Antibody Fv substitutions against a Thermus lipoyl-binding domain

The most distinctive residue at this site is a target lysine on a loop, set in the motif where lipoyl domains typically carry their cofactor. The target was a lipoyl-binding domain-containing protein from Thermus, possibly just one domain of it, and the binder was a 223-residue antibody Fv. Every structure, gain, loss and neutral result here was computed rather than measured.

Target sequence: MALKPILMPQLGLTMEEGTFQGFLKGVGEAFRKGEPLFQVETDKALVAVEAEADGVLKEVLAEVGRTYPVGAVLGRYEEVKG

Starting design: VH: QVQLQESGPGLVKPSETLSLTCTVSGFSVSKHRLHWVRQAPGKGLEWLGVITTDGKITYNTPFTSRLTISVDTSKNQFSLKLSSVTAADTAVYYCARVEGAALDHWGQGTLVTVSS VL: EIVLTQSPDFQSVTPKEKVTITCRASQSVSHLLHWYQQKPDQSPKLLIKHASTLMSGIPSRFSGSGSGTDFTLTINSLEAEDAATYYCQQGYNWEATFGQGTKLEIK

Modelled complex:
Amino acid sequence: MALKPILMPQLGLTMEEGTFQGFLKGVGEAFRKGEPLFQVETDKALVAVEAEADGVLKEVLAEVGRTYPVGAVLGRYEEVKG
Amino acid sequence: QVQLQESGPGLVKPSETLSLTCTVSGFSVSKHRLHWVRQAPGKGLEWLGVITTDGKITYNTPFTSRLTISVDTSKNQFSLKLSSVTAADTAVYYCARVEGAALDHWGQGTLVTVSS
Amino acid sequence: EIVLTQSPDFQSVTPKEKVTITCRASQSVSHLLHWYQQKPDQSPKLLIKHASTLMSGIPSRFSGSGSGTDFTLTINSLEAEDAATYYCQQGYNWEATFGQGTKLEIK
């Protein structure tokens, strides 16, 4: 059971943190690479962050409305190879 | 069980302020983006504004001078005030919750009529 | 500002026929385009989120497709209960921009 982390991304050159605005999938729901997976509020905009691989969302660790530094673990997923 | 319920006066006189409250249950107003949307009789859905989980408010541009949205987390409510109303503001007013970037739950709506 | 334009505005349809409704966004909304059904005197009901994900309890004759700027709602084999007004809505930014609506009536 190798779960991979979902991290707060660096969405701009000077970005140090972002506000988590929720996963777009529920726990146990599958997603594909390139689909919007979660939203983050930056100082400039609301950004939809796309999944980097096919997977299934397994854990939600971040709270909606809370600010997290770049690299913080927001949740975990099980990668699906196909 | 997620529920939203709009309440307020059904009749408002022209030039006065329309005031509505959305009471929610099954979730906290502080954990979801919340929208007000209205619908004039026989017309489409018109977005009015949103309050975000961190308390920021964005209004639809035509309403920026007349519309105030607020939240009371202790009562699990959020509210709308629309000043200087005319007959054009007669509509069903809905509150709705965001989940997964979609409006997954809506209140039943409340009709507000602006009339002398 | 994102503008959503639906087509057609009205359609009178015979039961069992396939119905296609389109929604075009003035700029990309990625997959964050949602479809709602509204029957007379009722609140809108979320049918499809994220362009193509059918909500629980919605009949499988409903489907959605598209990404970016061009989106389609399809009702395969229309039933009488599907007479309603349909709205697209984008969730890409803070606003909940709606299309103007498409009214379906039964012949």

Numbering runs sequentially along each chain and follows no antibody scheme. Binder residues are marked heavy or light, and unmarked ones belong to the target. Each mutant was built on and compared with the reference, the best design up to that point.

In the starting model, heavy R33 and the backbone of light G91 hydrogen bonded to Q39, and heavy T53 to Q21. E41 formed a salt bridge with heavy K56 and also lay near heavy D54. Light S30, H31 and L32 gathered around P36, light L32 and H50 rested on L24, and light W94 lay across Q21, E41 and L46.

The first mutant was heavy G100I, and its predicted binding was far weaker than the starting design's. The glycine, in CDR-H3, had only grazed the loop residues F23 and L24. With isoleucine the complex could not be modelled reliably, so there were no new contacts to interpret. A side chain that branches so close to the backbone may have suited the loop poorly.

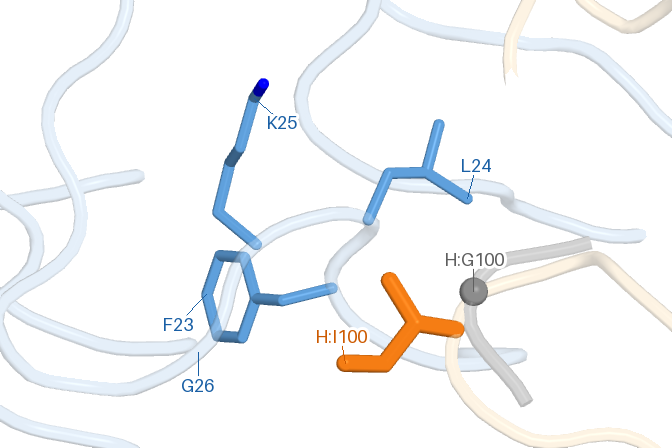
Heavy G100I near target F23, L24, K25 and G26, with the old side chain in gray, the new one in orange and target residues in blue. In every panel, a dashed line is a polar contact in that particular model; the text goes by what most predictions agree on, which may be fewer bonds.

Compared with the reference, light L32Y showed a large loss of predicted affinity. This CDR-L1 leucine had spanned L24 and P36, a small nonpolar patch, whereas the tyrosine mutant settled into no trustworthy binding arrangement. Perhaps the longer, rigid ring could not fit the same space.

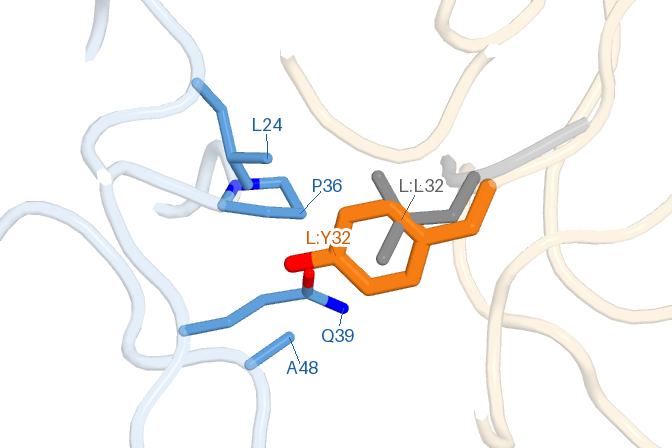
Light L32Y, laid onto the earlier design's pose, with target L24, P36, Q39 and A48.

With heavy K56R in place, the Fv was predicted to bind better. Both lysine and arginine formed a salt bridge from CDR-H2 to E41, though arginine's broad charged group may have offered better geometry in this setting. Light W94 also gained a hydrogen bond to the backbone of K44, the motif lysine. This mutant became the reference.

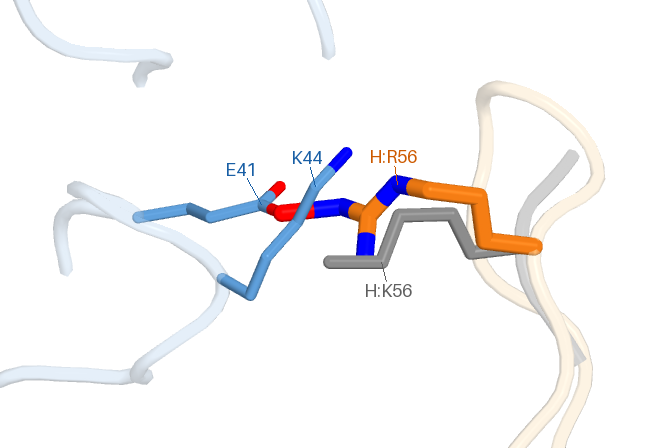
Heavy K56R beside target E41 and K44.

Next came heavy D54S + heavy G100Q, whose computed binding was far stronger than the reference's. In CDR-H2, the aspartate had held a negative charge near E41, and serine replaced that likely repulsion with a hydrogen bond. In CDR-H3, glutamine packed against L24, which glycine had hardly reached, so size alone probably did not explain the isoleucine result.

Elsewhere, light Y92 gained contact with A48, the starting contacts of heavy T53 with Q21 and light S30 with P36 reappeared, and light W94 lost its bond to K44. Neither substitution was tested alone, so the credit belongs to the pair, and both were carried forward.

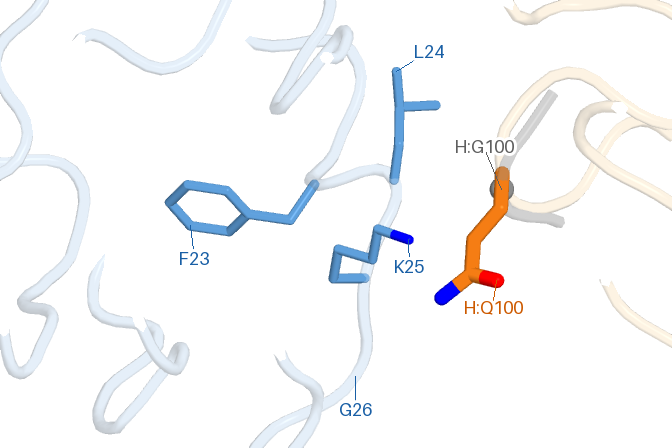
Heavy G100Q beside target F23, L24, K25 and G26.

Relative to that new reference, light H31N gained predicted affinity. The CDR-L1 histidine had leaned against E35 and P36. Asparagine kept the proline contact and hydrogen bonded to E35, plausibly because its amide was well placed to donate to the carboxylate. Heavy T53 also picked up V64, and heavy Q100 picked up K25. The substitution joined the reference.

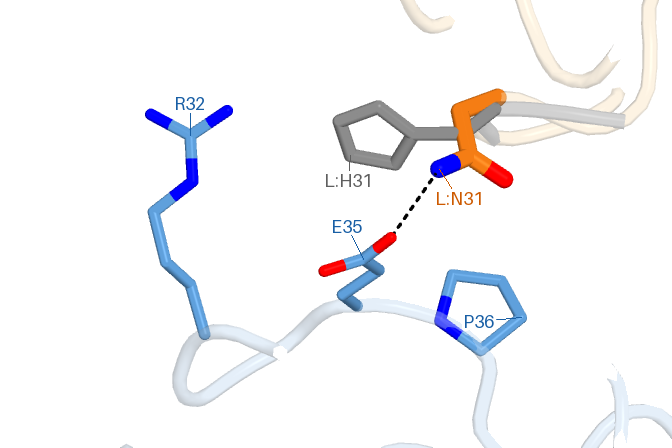
Light H31N with target R32, E35 and P36.

With light L32T + light G91L, the Fv was expected to bind far worse. Threonine kept no stable contact where light L32 had covered L24 and P36. The CDR-L3 hydrogen bond from light position 91 to Q39 survived, as it came from the backbone. Light S30 lost P36, and heavy T53 shifted from V64 to G65. Lost nonpolar packing was a likely cause, although this pair could not separate it from the added bulk at light 91.

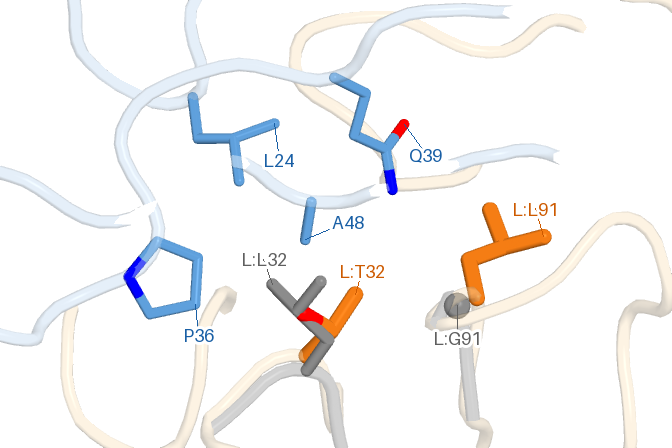
Light L32T + light G91L with target L24, P36, Q39 and A48.

For heavy S54N + light H50M, modelled binding was far weaker than the reference's. Asparagine still hydrogen bonded to E41, and the CDR-L2 methionine lay against L24 as the histidine had. Only the contact between light S30 and P36 disappeared. The contacts did not account for so large a drop, and neither substitution could be singled out.

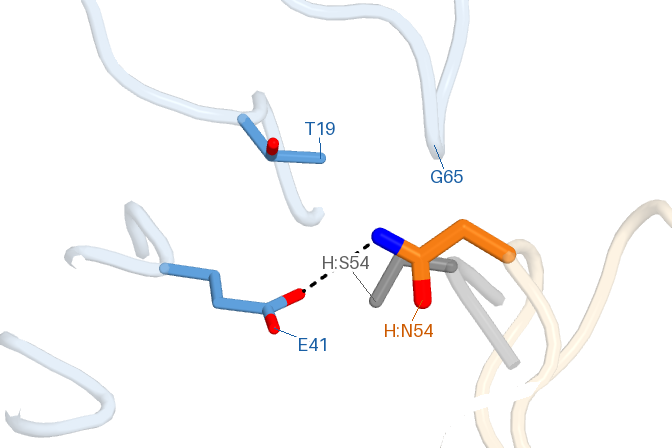
Heavy S54N with target T19, E41 and G65.

Against the reference, light Y92F showed essentially no change in predicted affinity. The CDR-L3 tyrosine had rested on A48, while phenylalanine only skimmed Q39, L46 and A48. Neither the hydroxyl nor the closer packing seemed to contribute much. The reference kept tyrosine.

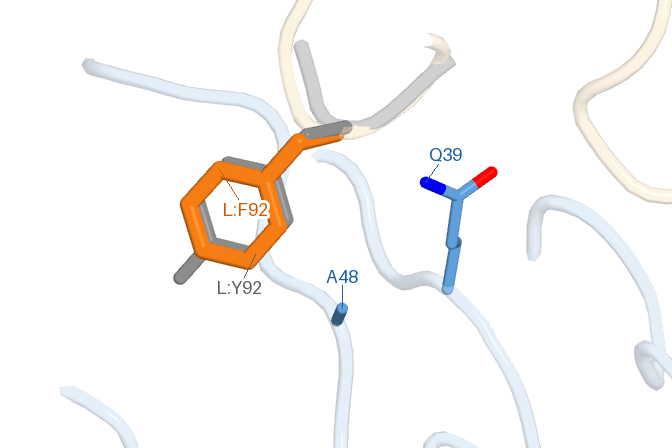
Light Y92F beside target Q39 and A48.

With the reversion heavy R56K, the Fv was predicted to bind about as well as the reference. Arginine's salt bridge gave way to a marginal contact between lysine and E41. Arginine's earlier advantage may therefore have depended on its neighbours, perhaps mattering less once heavy S54 had replaced the aspartate and bonded to E41 itself. Arginine stayed.

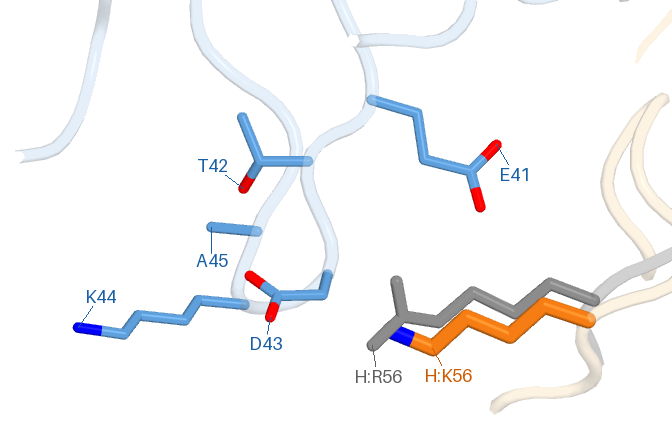
Heavy R56K with target E41, T42, D43, K44 and A45.

The next mutant, light W94F, had computed binding on par with the reference. The smaller CDR-L3 ring kept E41 and L46 and traded Q21 for A45, while heavy T53 lost V64. Phenylalanine apparently covered this surface adequately, but it was not carried forward.

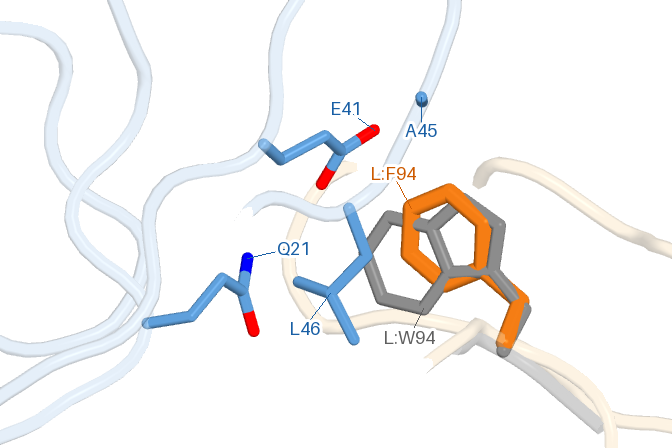
Light W94F with target Q21, E41, A45 and L46.

Compared with the reference, light L32T alone showed a large loss of predicted affinity. Threonine lost L24 and scarcely reached P36, and heavy T53 again moved from V64 to G65. This substitution was thus enough for a large drop without light G91L, whose own effect remained unknown. Together with the tyrosine result, it suggested that the patch called for a nonpolar side chain of about leucine's size and shape.

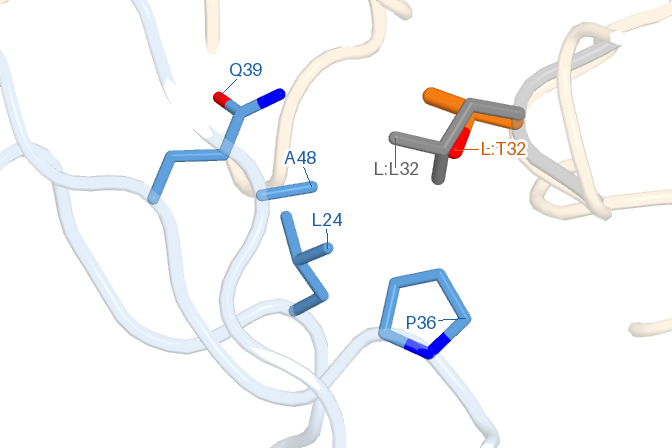
Light L32T with target L24, P36, Q39 and A48.

Carrying heavy R33G + light N31D, the Fv was expected to bind far worse. Removing the CDR-H1 arginine erased its hydrogen bond to Q39, and glycine made no lasting contact in its place. Light D31 still touched P36 but put a negative charge beside E35, where asparagine had offered a hydrogen bond. Heavy Q100 also lost K25. Either substitution, or both, could have caused the drop.

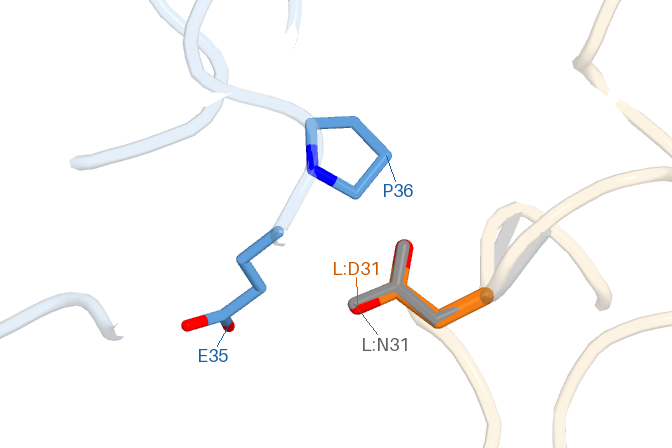
Light N31D beside target E35 and P36.

Light N93K had modelled binding about level with the reference's. At this CDR-L3 position, asparagine and lysine both merely brushed L46. The added positive charge found no partner, which probably explained why it mattered so little. Asparagine was retained.

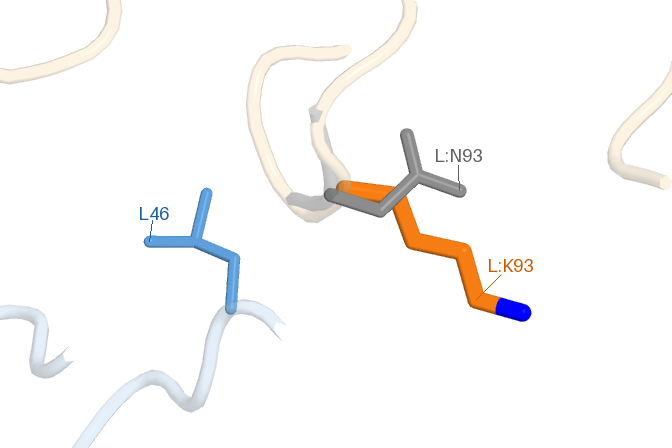
Light N93K beside target L46.

Relative to the reference, heavy Q100E + light N31H showed a large loss of predicted affinity. Glutamate kept glutamine's contact with L24 but lost K25 and brought its charge close to E29. Histidine stayed on P36 without the hydrogen bond to E35, and light S30 slipped off P36. The light substitution undid an earlier gain, and repulsion from E29 probably added to the cost, though their shares were not separated.

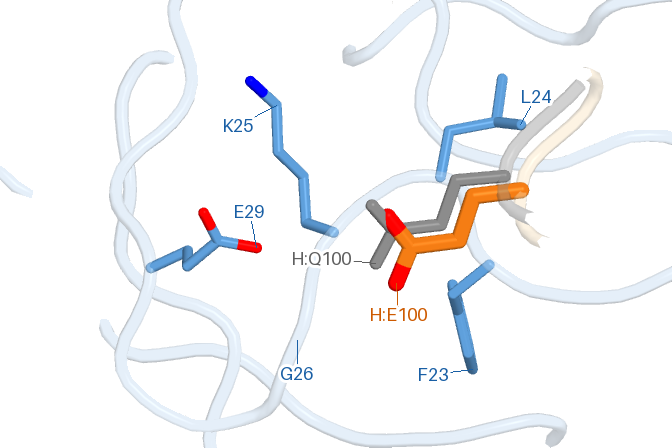
Heavy Q100E with target F23, L24, K25, G26 and E29.

With light W94T in place, the Fv was expected to bind about the same. Threonine kept only L46 of the tryptophan's partners, but heavy T52 now packed against E41 and hydrogen bonded to it, possibly making up the difference. An aromatic ring did not appear essential here, though the reference kept tryptophan.

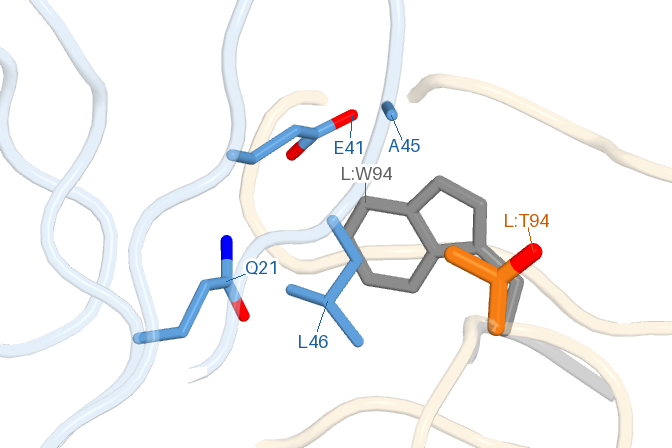
Light W94T with target Q21, E41, A45 and L46.

For light S30F, computed binding was on par with the reference. The CDR-L1 phenylalanine retained serine's contact with P36 and extended to the target's E50. Heavy R56 gained D43, while heavy Q100 lost K25 and light N31 lost P36. These gains and losses may have cancelled, and serine stayed.

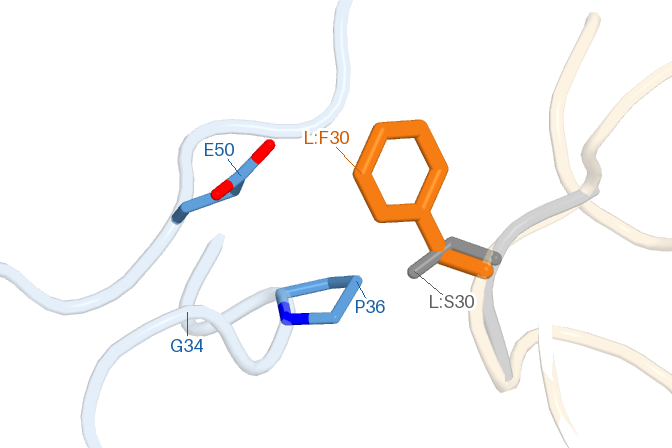
Light S30F with target G34, P36 and E50.

The best design overall carried heavy D54S + heavy K56R + heavy G100Q + light H31N and was predicted to bind far better than the start. Its interface was modelled with confidence and also included a salt bridge from heavy K31 to E63.

Final design: VH: QVQLQESGPGLVKPSETLSLTCTVSGFSVSKHRLHWVRQAPGKGLEWLGVITTSGRITYNTPFTSRLTISVDTSKNQFSLKLSSVTAADTAVYYCARVEQAALDHWGQGTLVTVSS VL: EIVLTQSPDFQSVTPKEKVTITCRASQSVSNLLHWYQQKPDQSPKLLIKHASTLMSGIPSRFSGSGSGTDFTLTINSLEAEDAATYYCQQGYNWEATFGQGTKLEIK

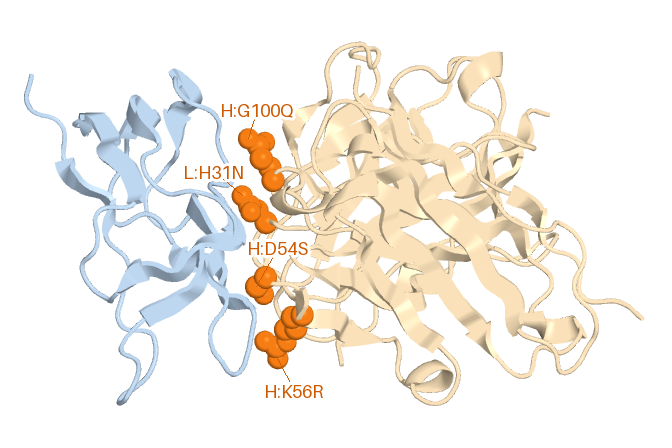
The whole final complex, with the target in pale blue, the binder in pale orange and the side chains that differ from the start as orange spheres.

For this target, the predictions favor a leucine-sized nonpolar side chain at light 32 to cover L24 and P36, surrounded by polar groups that suit the nearby glutamates. That means asparagine at light 31 for E35 and, supported as a pair, serine at heavy 54 for E41 with glutamine at heavy 100 against L24 and K25. Arginine at heavy 56 also suits E41, although lysine did about as well in the final background. The models further support keeping heavy R33 and the light G91 backbone on Q39, heavy T53 on Q21 and light H50 on L24, though none was tested alone. Light 30, 92, 93 and 94 tolerated the substitutions tried.

The predictions argue against tyrosine or threonine at light 32, isoleucine at heavy 100 and the combination heavy S54N + light H50M. On the evidence of paired substitutions, they also disfavor acidic side chains at heavy 54, heavy 100 and light 31, where each would face a target glutamate.